# Substitutions in a nanobody designed against head decoration protein

The target is head decoration protein.

Target sequence: MPKQLMTTLGSLELDNLFAGSTADVVVGTVTLKEGKVYKHGTVLGYIDAEHKADIVDSTKSDGTERPYGILADTKDATSGDVIAEIYFTGEFNKAALTFGGTDTAETHQRVLREIGIFLSTNQKA

Starting nanobody sequence, with residues numbered sequentially along each chain: QVQLVESGGGLVQAGDSLTLSCAASGRTSIIGAMGWFRQHPGKEREFVASILSPPEGTYYADSVKGRFTISRDDVKNMVYLQMNSLKPEDTAVYYCAASYSRLQMKSPSDANYWGQGTQVTVSS

Backbone model:
Amino acid sequence: MPKQLMTTLGSLELDNLFAGSTADVVVGTVTLKEGKVYKHGTVLGYIDAEHKADIVDSTKSDGTERPYGILADTKDATSGDVIAEIYFTGEFNKAALTFGGTDTAETHQRVLREIGIFLSTNQKA
Amino acid sequence: QVQLVESGGGLVQAGDSLTLSCAASGRTSIIGAMGWFRQHPGKEREFVASILSPPEGTYYADSVKGRFTISRDDVKNMVYLQMNSLKPEDTAVYYCAASYSRLQMKSPSDANYWGQGTQVTVSS
Repeated sequence: MPKQLMTTLGSLELDNLFAGSTADVVVGTVTLKEGKVYKHGTVLGYIDAEHKADIVDSTKSDGTERPYGILADTKDATSGDVIAEIYFTGEFNKAALTFGGTDTAETHQRVLREIGIFLSTNQKA
Repeated sequence: QVQLVESGGGLVQAGDSLTLSCAASGRTSIIGAMGWFRQHPGKEREFVASILSPPEGTYYADSVKGRFTISRDDVKNMVYLQMNSLKPEDTAVYYCAASYSRLQMKSPSDANYWGQGTQVTVSS
């Protein structure tokens, strides 16, 4: 039985998070701050004082006003901090992303592009 | 709110090796790329090498490719430039630079933060 290829695909789920791409996808990890369920595709900022991530929100001043990465898998952190995989780079479907507060893709897309995260609209062919 | 401090410069002979270090402090989570530029007397700063964080891409000016190696220690917030086979033409002030972009730093205008510089002198 070949070990496999299928385990590689299982993490991408079927909701069109990726927009396809010429950009490489780099994965890392982060500690998600306790207090909520984080949906995959959440754009995360980094709380400098705590060394933890939370949903990006342009109204903040703790570091989460600026995007850090995109959450790879849904994680339930309601009962404590959770370590999670994040994407640091890649090309993503803007409609599949979740932002904090009243933020939108337009709020963050310039900074996301600067850090190697490119947003596009999923186009139906 | 990032501070960069270079060290490791000095006087060496042509053909020698030298390692430069750059310590980053402050709000280092916003750094997407770090690198080295150098400035010859009377000239503008020129690109030497850069490293992305993350991802772990490395880039070099043609004049140093194969001789210089940039590396990073994320735990210590350190970037190193290993300089081998040094030539008199490598004599310059070397500056550590950081950008909050994760794209390649190619010119001085891409840098958001600079160190104070460290002198490297290569005698013939």

All structures and binding effects described here are inferred by computation, and none is measured.

(1) Carrying R102Y+L103R, the binder is predicted to interact with the target more weakly than its parent, the starting nanobody. The substitutions lie in CDR3, the third binding loop, where they move a positive charge along by one position and trade an aliphatic side chain for an aromatic one. Neither design has a reliable position on the target, so contacts cannot explain the loss.

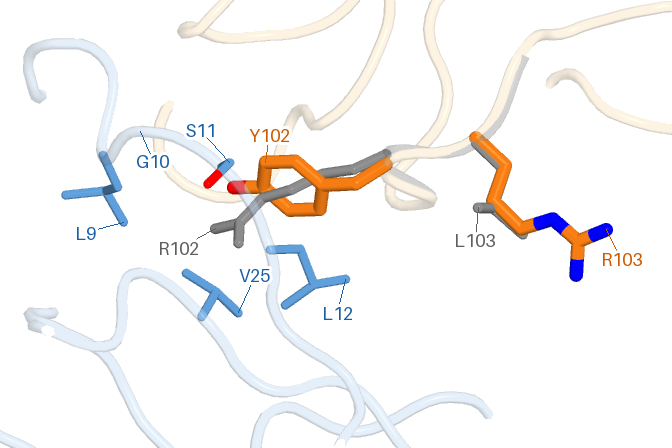
R102Y+L103R near target L9, G10, S11, L12 and V25, with the parent overlaid on the variant's pose, old side chains in gray, new ones in orange and target residues in blue. Only one of the repeated predictions is pictured each time, with dashes for its possible hydrogen bonds; a bond that most other predictions lack is treated as absent in the text.

(2) Modeling suggests that, upon R102T, the binder loses affinity for the target. A long, positively charged CDR3 side chain gives way to a short, neutral one. The binding mode is uncertain before and after, and the parent is kept.

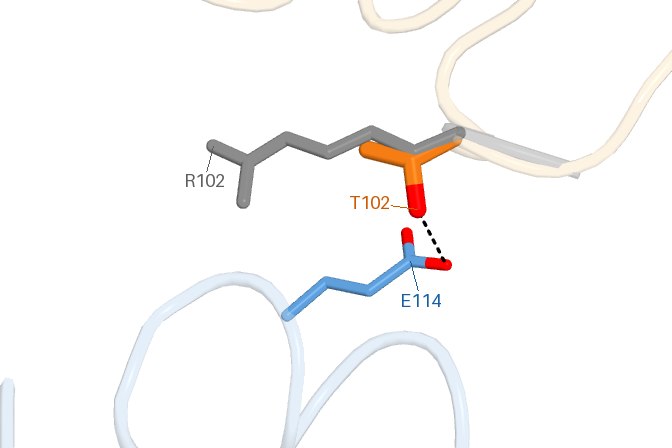
R102T and target E114, with the parent overlaid on the variant's pose.

(3) For L103W, the prediction is impaired binding. Tryptophan keeps this CDR3 position hydrophobic but adds a broad, rigid ring. With the interface still undefined, it is unclear whether size is the obstacle.

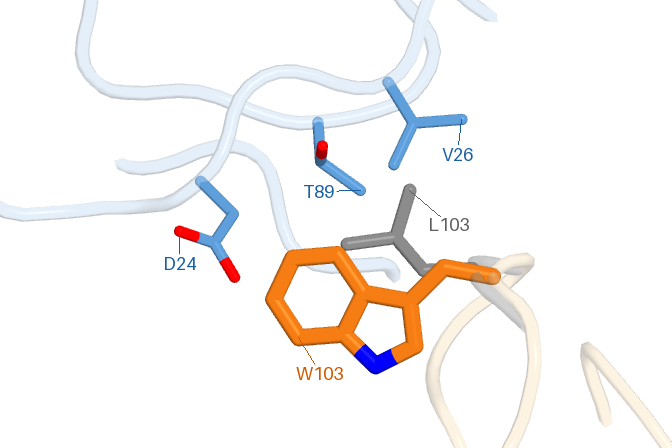
L103W near target D24, V26 and T89, with the parent superimposed on the variant.

(4) With R102N on the binder, computed affinity decreases relative to the parent. Asparagine, like threonine, can form hydrogen bonds but lacks the reach and charge of arginine. Either property may matter here, although no dependable complex is available to identify a partner.

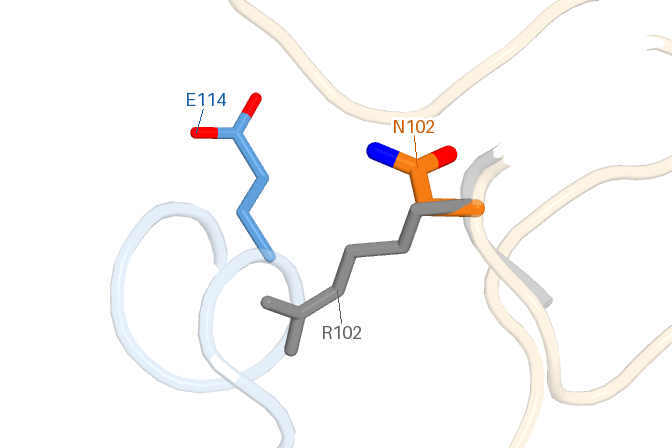
R102N and target E114, with the parent superimposed on the variant.

(5) Carrying P55I+G57I+Y100R+R102I, the binder forms a weaker predicted interaction than the parent does. CDR2 gains two branched hydrophobic side chains, while CDR3 loses an aromatic ring and has an arginine at 100 instead of 102. The binder's placement remains unresolved, and the loss cannot be assigned to any one substitution.

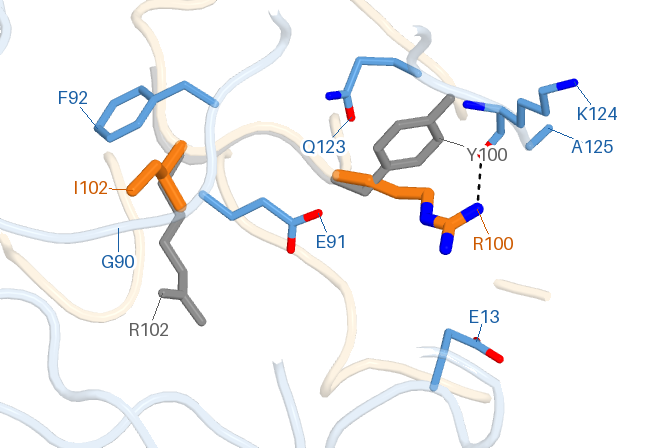
R102I and Y100R near target E13, E91, F92 and K124, with the parent overlaid on the variant's pose.

(6) Upon S29Y, the binder is expected to lose affinity. A small hydroxyl-bearing side chain in CDR1 becomes a much larger aromatic one. The loop may accommodate the ring poorly, but the modeled complexes are too uncertain to show this.

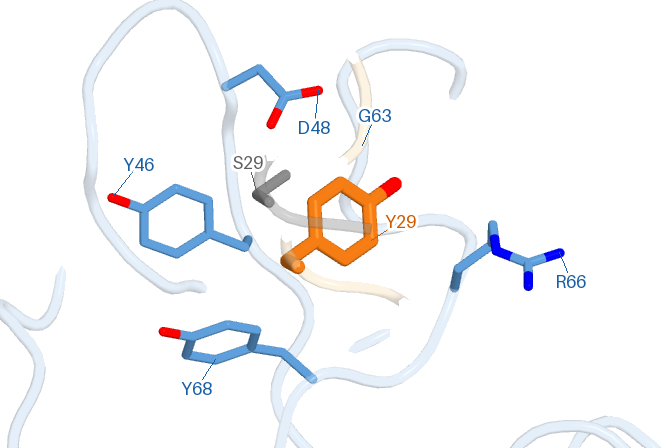
S29Y with target Y46, D48, G63, R66 and Y68.

(7) The computed result for R27Q is impaired binding. Glutamine preserves much of the length and polarity of this CDR1 residue while removing its charge, which suggests that the charge is useful. No trustworthy contacts support that inference at this stage, and the starting nanobody remains the parent.

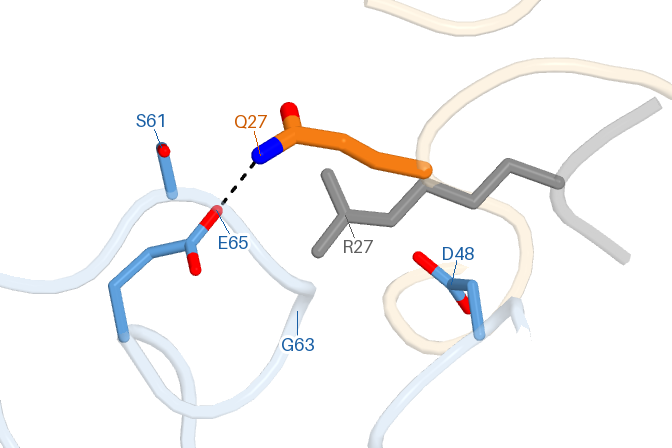
R27Q with target D48, S61, G63 and E65.

(8) With M34I+P54W+P55V+P108A, predicted affinity increases relative to the parent, and the binder now adopts a well-defined pose. In CDR2, W54 rests against target V26, F88 and T89, and V55 grazes target V26. Neither I34 in CDR1 nor A108 in CDR3 makes a lasting contact. Replacing consecutive prolines may let CDR2 fit this largely nonpolar patch, but the individual effects are not separated. All four substitutions are carried forward.

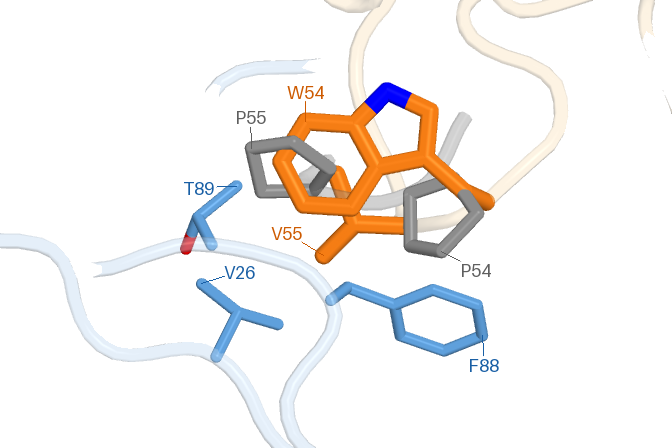
P54W and P55V with target V26, F88 and T89.

(9) Carrying Y100R, the binder is predicted to interact more strongly than the parent. The CDR3 tyrosine lies against target R66 and E114. Arginine keeps both contacts and adds a salt bridge to E114, which appears to outweigh the cost of approaching the positive R66. The same substitution is part of the weaker variant 5, but with a different parent and other changes alongside it. Y100R is retained.

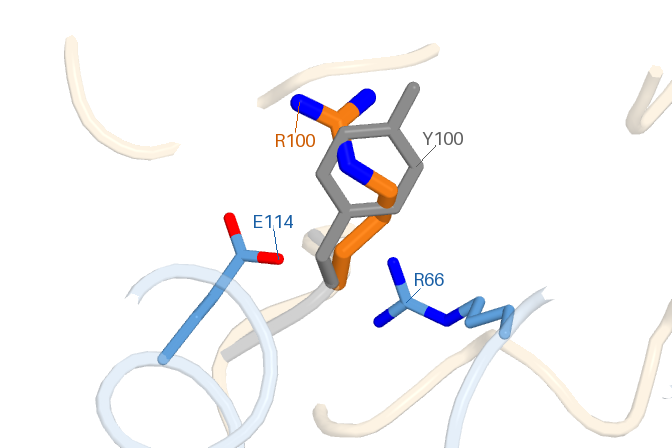
Y100R with target R66 and E114.

(10) Modeling suggests that, upon W54G+G57I, the binder gains a great deal of affinity. The tryptophan's contacts with target V26, F88 and T89 disappear, and neither new CDR2 residue steadily touches the target. However, the pose shifts. Binder V55 now reaches target F88, and binder S101 packs against target I115 and hydrogen-bonds to its backbone. Hydrogen bonds are lost between the binder's S29 backbone and target D48, and between binder R102 and the target backbone at Y68 and F88. The benefit is probably indirect, perhaps because a reshaped CDR2 lets other residues settle more favorably. This variant becomes the parent.

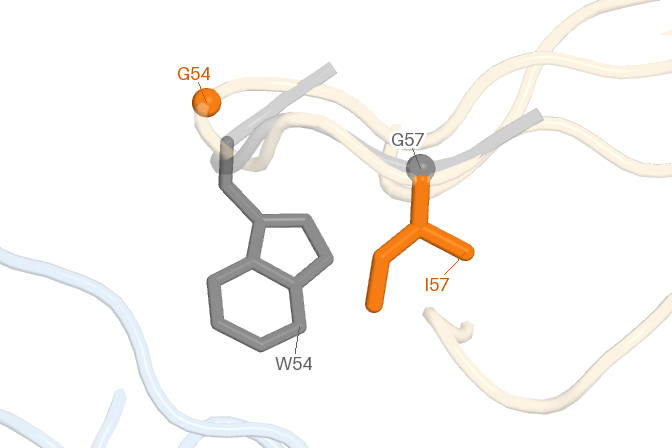
W54G+G57I, with the parent overlaid on the variant's pose and no target residue near enough to draw.

(11) For I30S+V55I+Q104R+N112D, the prediction is severely impaired binding. In the parent, I30 in CDR1 contacts target R66, and V55 sits against target V26 and F88, whereas Q104 and N112 in CDR3 have no stable partners. The variant can no longer be placed reliably. Reduced nonpolar surface at 30 or crowding at 55 could contribute, as could the two new charges. The parent is kept.

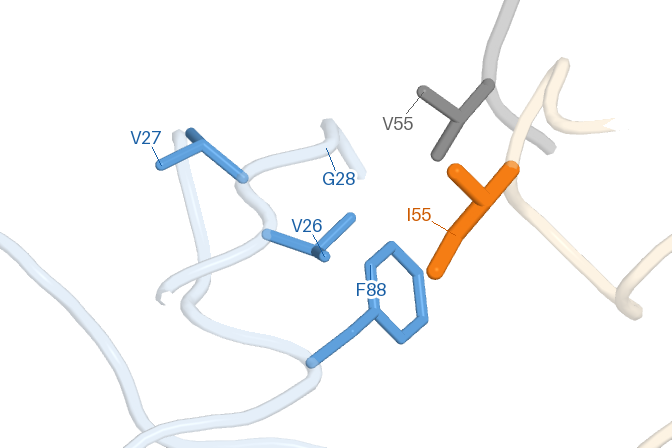
V55I with target V26, V27, G28 and F88.

(12) With I30S+G54N+R102Y+K106R, computed affinity falls below that of the parent. Serine at 30 only brushes target R66, against which isoleucine packs, and CDR3 position 106 stays out of steady contact. N54 gains hydrogen bonds to target Y68 and the T29 backbone, and touches F88. Y102 keeps the arginine's contact with target F88 and adds packing and a backbone-to-backbone hydrogen bond with I115. Binder R100 also gains packing against target E114, but V55 loses target F88 and S101 no longer packs against target I115. The new contacts seem not to compensate for those weakened or displaced.

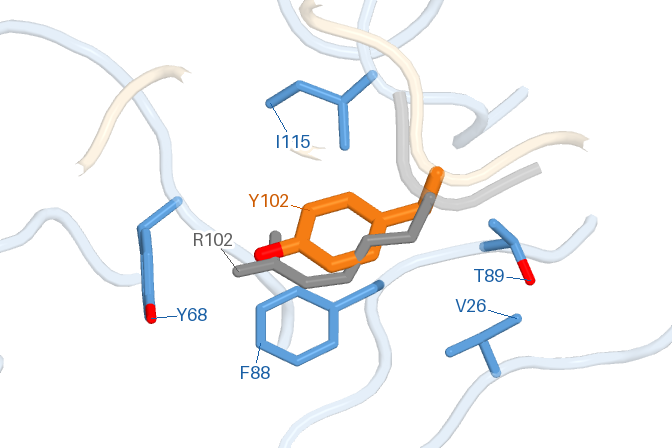
R102Y with target V26, Y68, F88, T89 and I115.

(13) Carrying S29Y+V55L+R100Y+R102T, the binder forms a far weaker predicted interaction than the parent. All three loops change at points of contact: S29 with target Y46 and D48, V55 with target V26 and F88, R100 with target E114, and R102 with target F88. No credible binding mode remains. Loss of the R100 salt bridge is a plausible contributor, and S29Y and R102T are each unfavorable in the starting nanobody, but their shares here are unknown.

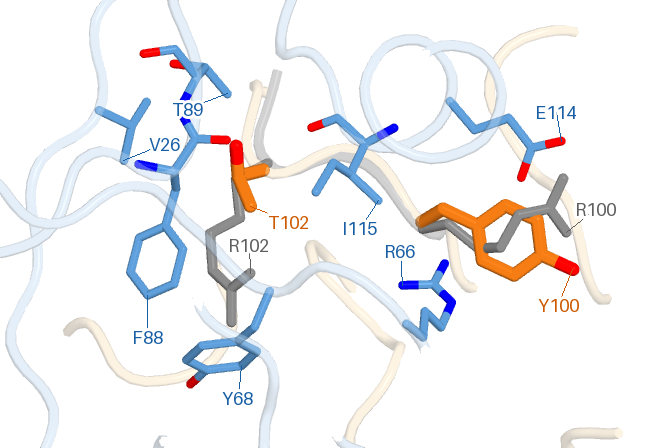
R102T and R100Y near target R66, Y68, F88, E114 and I115, with the variant overlaid on the parent's pose.

(14) Upon S29G, the binder is expected to lose much of its affinity. Serine lies against target Y46 and hydrogen-bonds to target D48, and glycine maintains neither contact. Binder R27 also loses its salt bridge to target D48 and its hydrogen bond to the target G63 backbone, while binder V55 loses its packing against target V26. The serine therefore appears to anchor CDR1, and the flexibility of glycine may add to the disruption.

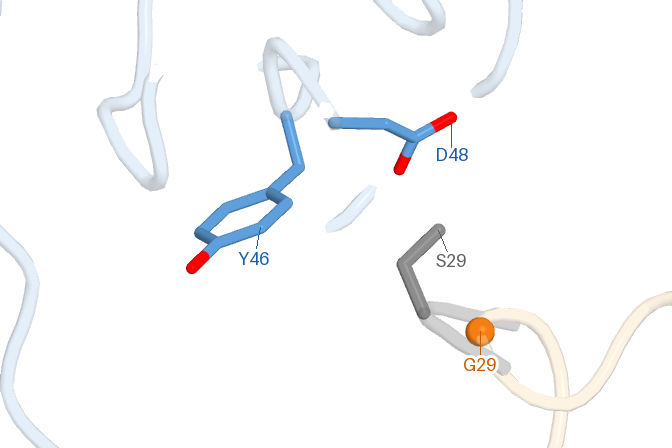
S29G with target Y46 and D48.

(15) The computed result for I30S+R102Y is greatly impaired binding. S30 still contacts target R66, and Y102 again keeps target F88 while adding packing and a backbone hydrogen bond with I115. Binder S101 gains a hydrogen bond to the target E114 backbone, and binder L103 loses contact with target T89. These changes do not readily explain so large a decline. Variant 12 contains the same pair and suffers less, so its other two substitutions may partly offset the damage.

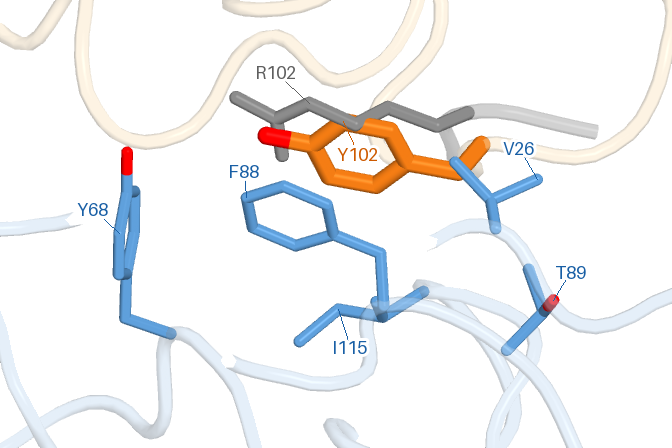
R102Y among target V26, Y68, F88, T89 and I115.

(16) With N112D, predicted affinity drops sharply relative to the parent. Neither residue at this CDR3 position makes a persistent target contact, so the contacts offer no explanation. Aspartate is close to asparagine in shape, which points tentatively to an effect of negative charge on loop conformation or longer-range electrostatics. This substitution may also account for some of the loss in variant 11.

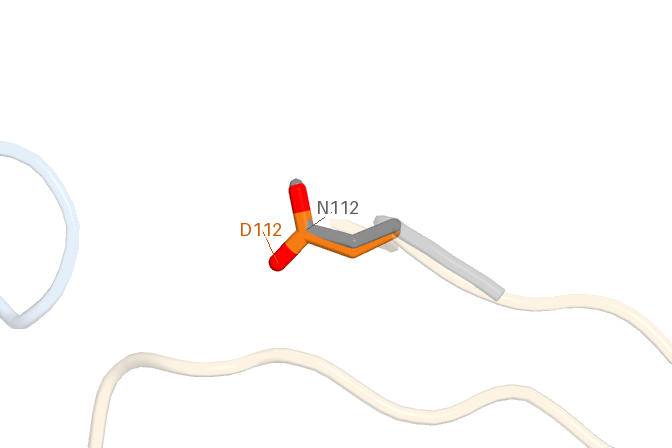
N112D, with no target residue near enough to draw.

(17) Carrying I30V+S101G+R102I+L103M, the binder is predicted to interact far more weakly than the parent. In the parent, I30 meets target R66, S101 engages target I115, R102 lies against target F88, and L103 covers target T89, G116 and F118. The variant has no well-determined position on the target. Altering three consecutive CDR3 contact residues probably disturbs the loop's fit, although no single substitution can be blamed.

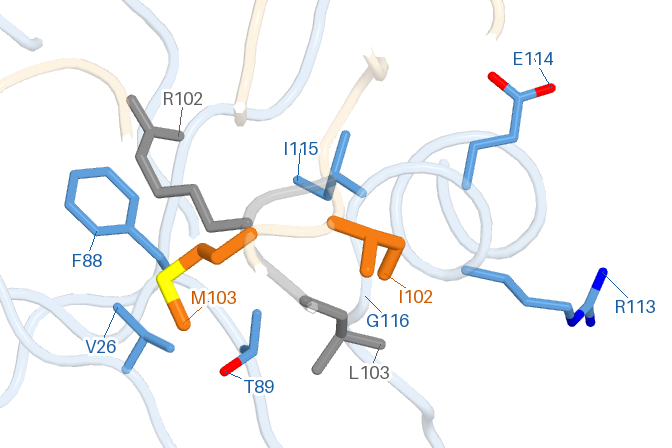
R102I and L103M near target V26, F88, T89, I115 and G116, with the variant overlaid on the parent's pose.

The best design is variant 10, which differs from the starting nanobody by M34I+P54G+P55V+G57I+Y100R+P108A. Its predicted binding is far stronger than that of the start, and its interface is modeled with confidence.

Final sequence: QVQLVESGGGLVQAGDSLTLSCAASGRTSIIGAIGWFRQHPGKEREFVASILSGVEITYYADSVKGRFTISRDDVKNMVYLQMNSLKPEDTAVYYCAASRSRLQMKSASDANYWGQGTQVTVSS

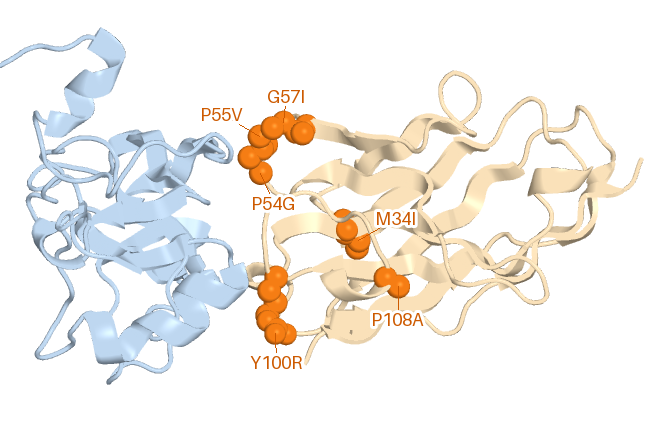
The final complex, with the target in pale blue, the binder in pale orange and side chains that differ from the start as orange spheres.

The predictions favor a binder that meets the target's acidic residues with polar or positive side chains. In CDR1, R27 forms salt bridges with target D48 and E65 and hydrogen-bonds to the G63 backbone, while the small S29 fits against target Y46 and hydrogen-bonds to D48. In CDR3, R100 pairs with target E114 despite the nearby target R66. Single substitutions within a defined interface give the clearest support to serine at 29 and arginine at 100.

Elsewhere, the favored design packs mainly through medium-sized aliphatic side chains: I30 against target R66, L52 against target V26, V55 against target V26 and F88, and L103 against target T89, G116 and F118. A small hydroxyl-bearing residue at binder position 101 engages target I115, and the long arginine at 102 lies against target F88. Glycine at 54 and isoleucine at 57 are favored as a pair, although neither makes a steady contact.

The predictions argue against glycine or a bulky ring at binder position 29 and against aspartate at 112. Less certainly, they disfavor glutamine at 27 and tryptophan at 103, and every variant that replaces R102 fares worse than its parent. They favor preserving the fit of all three loops over adding contacts at the expense of existing ones.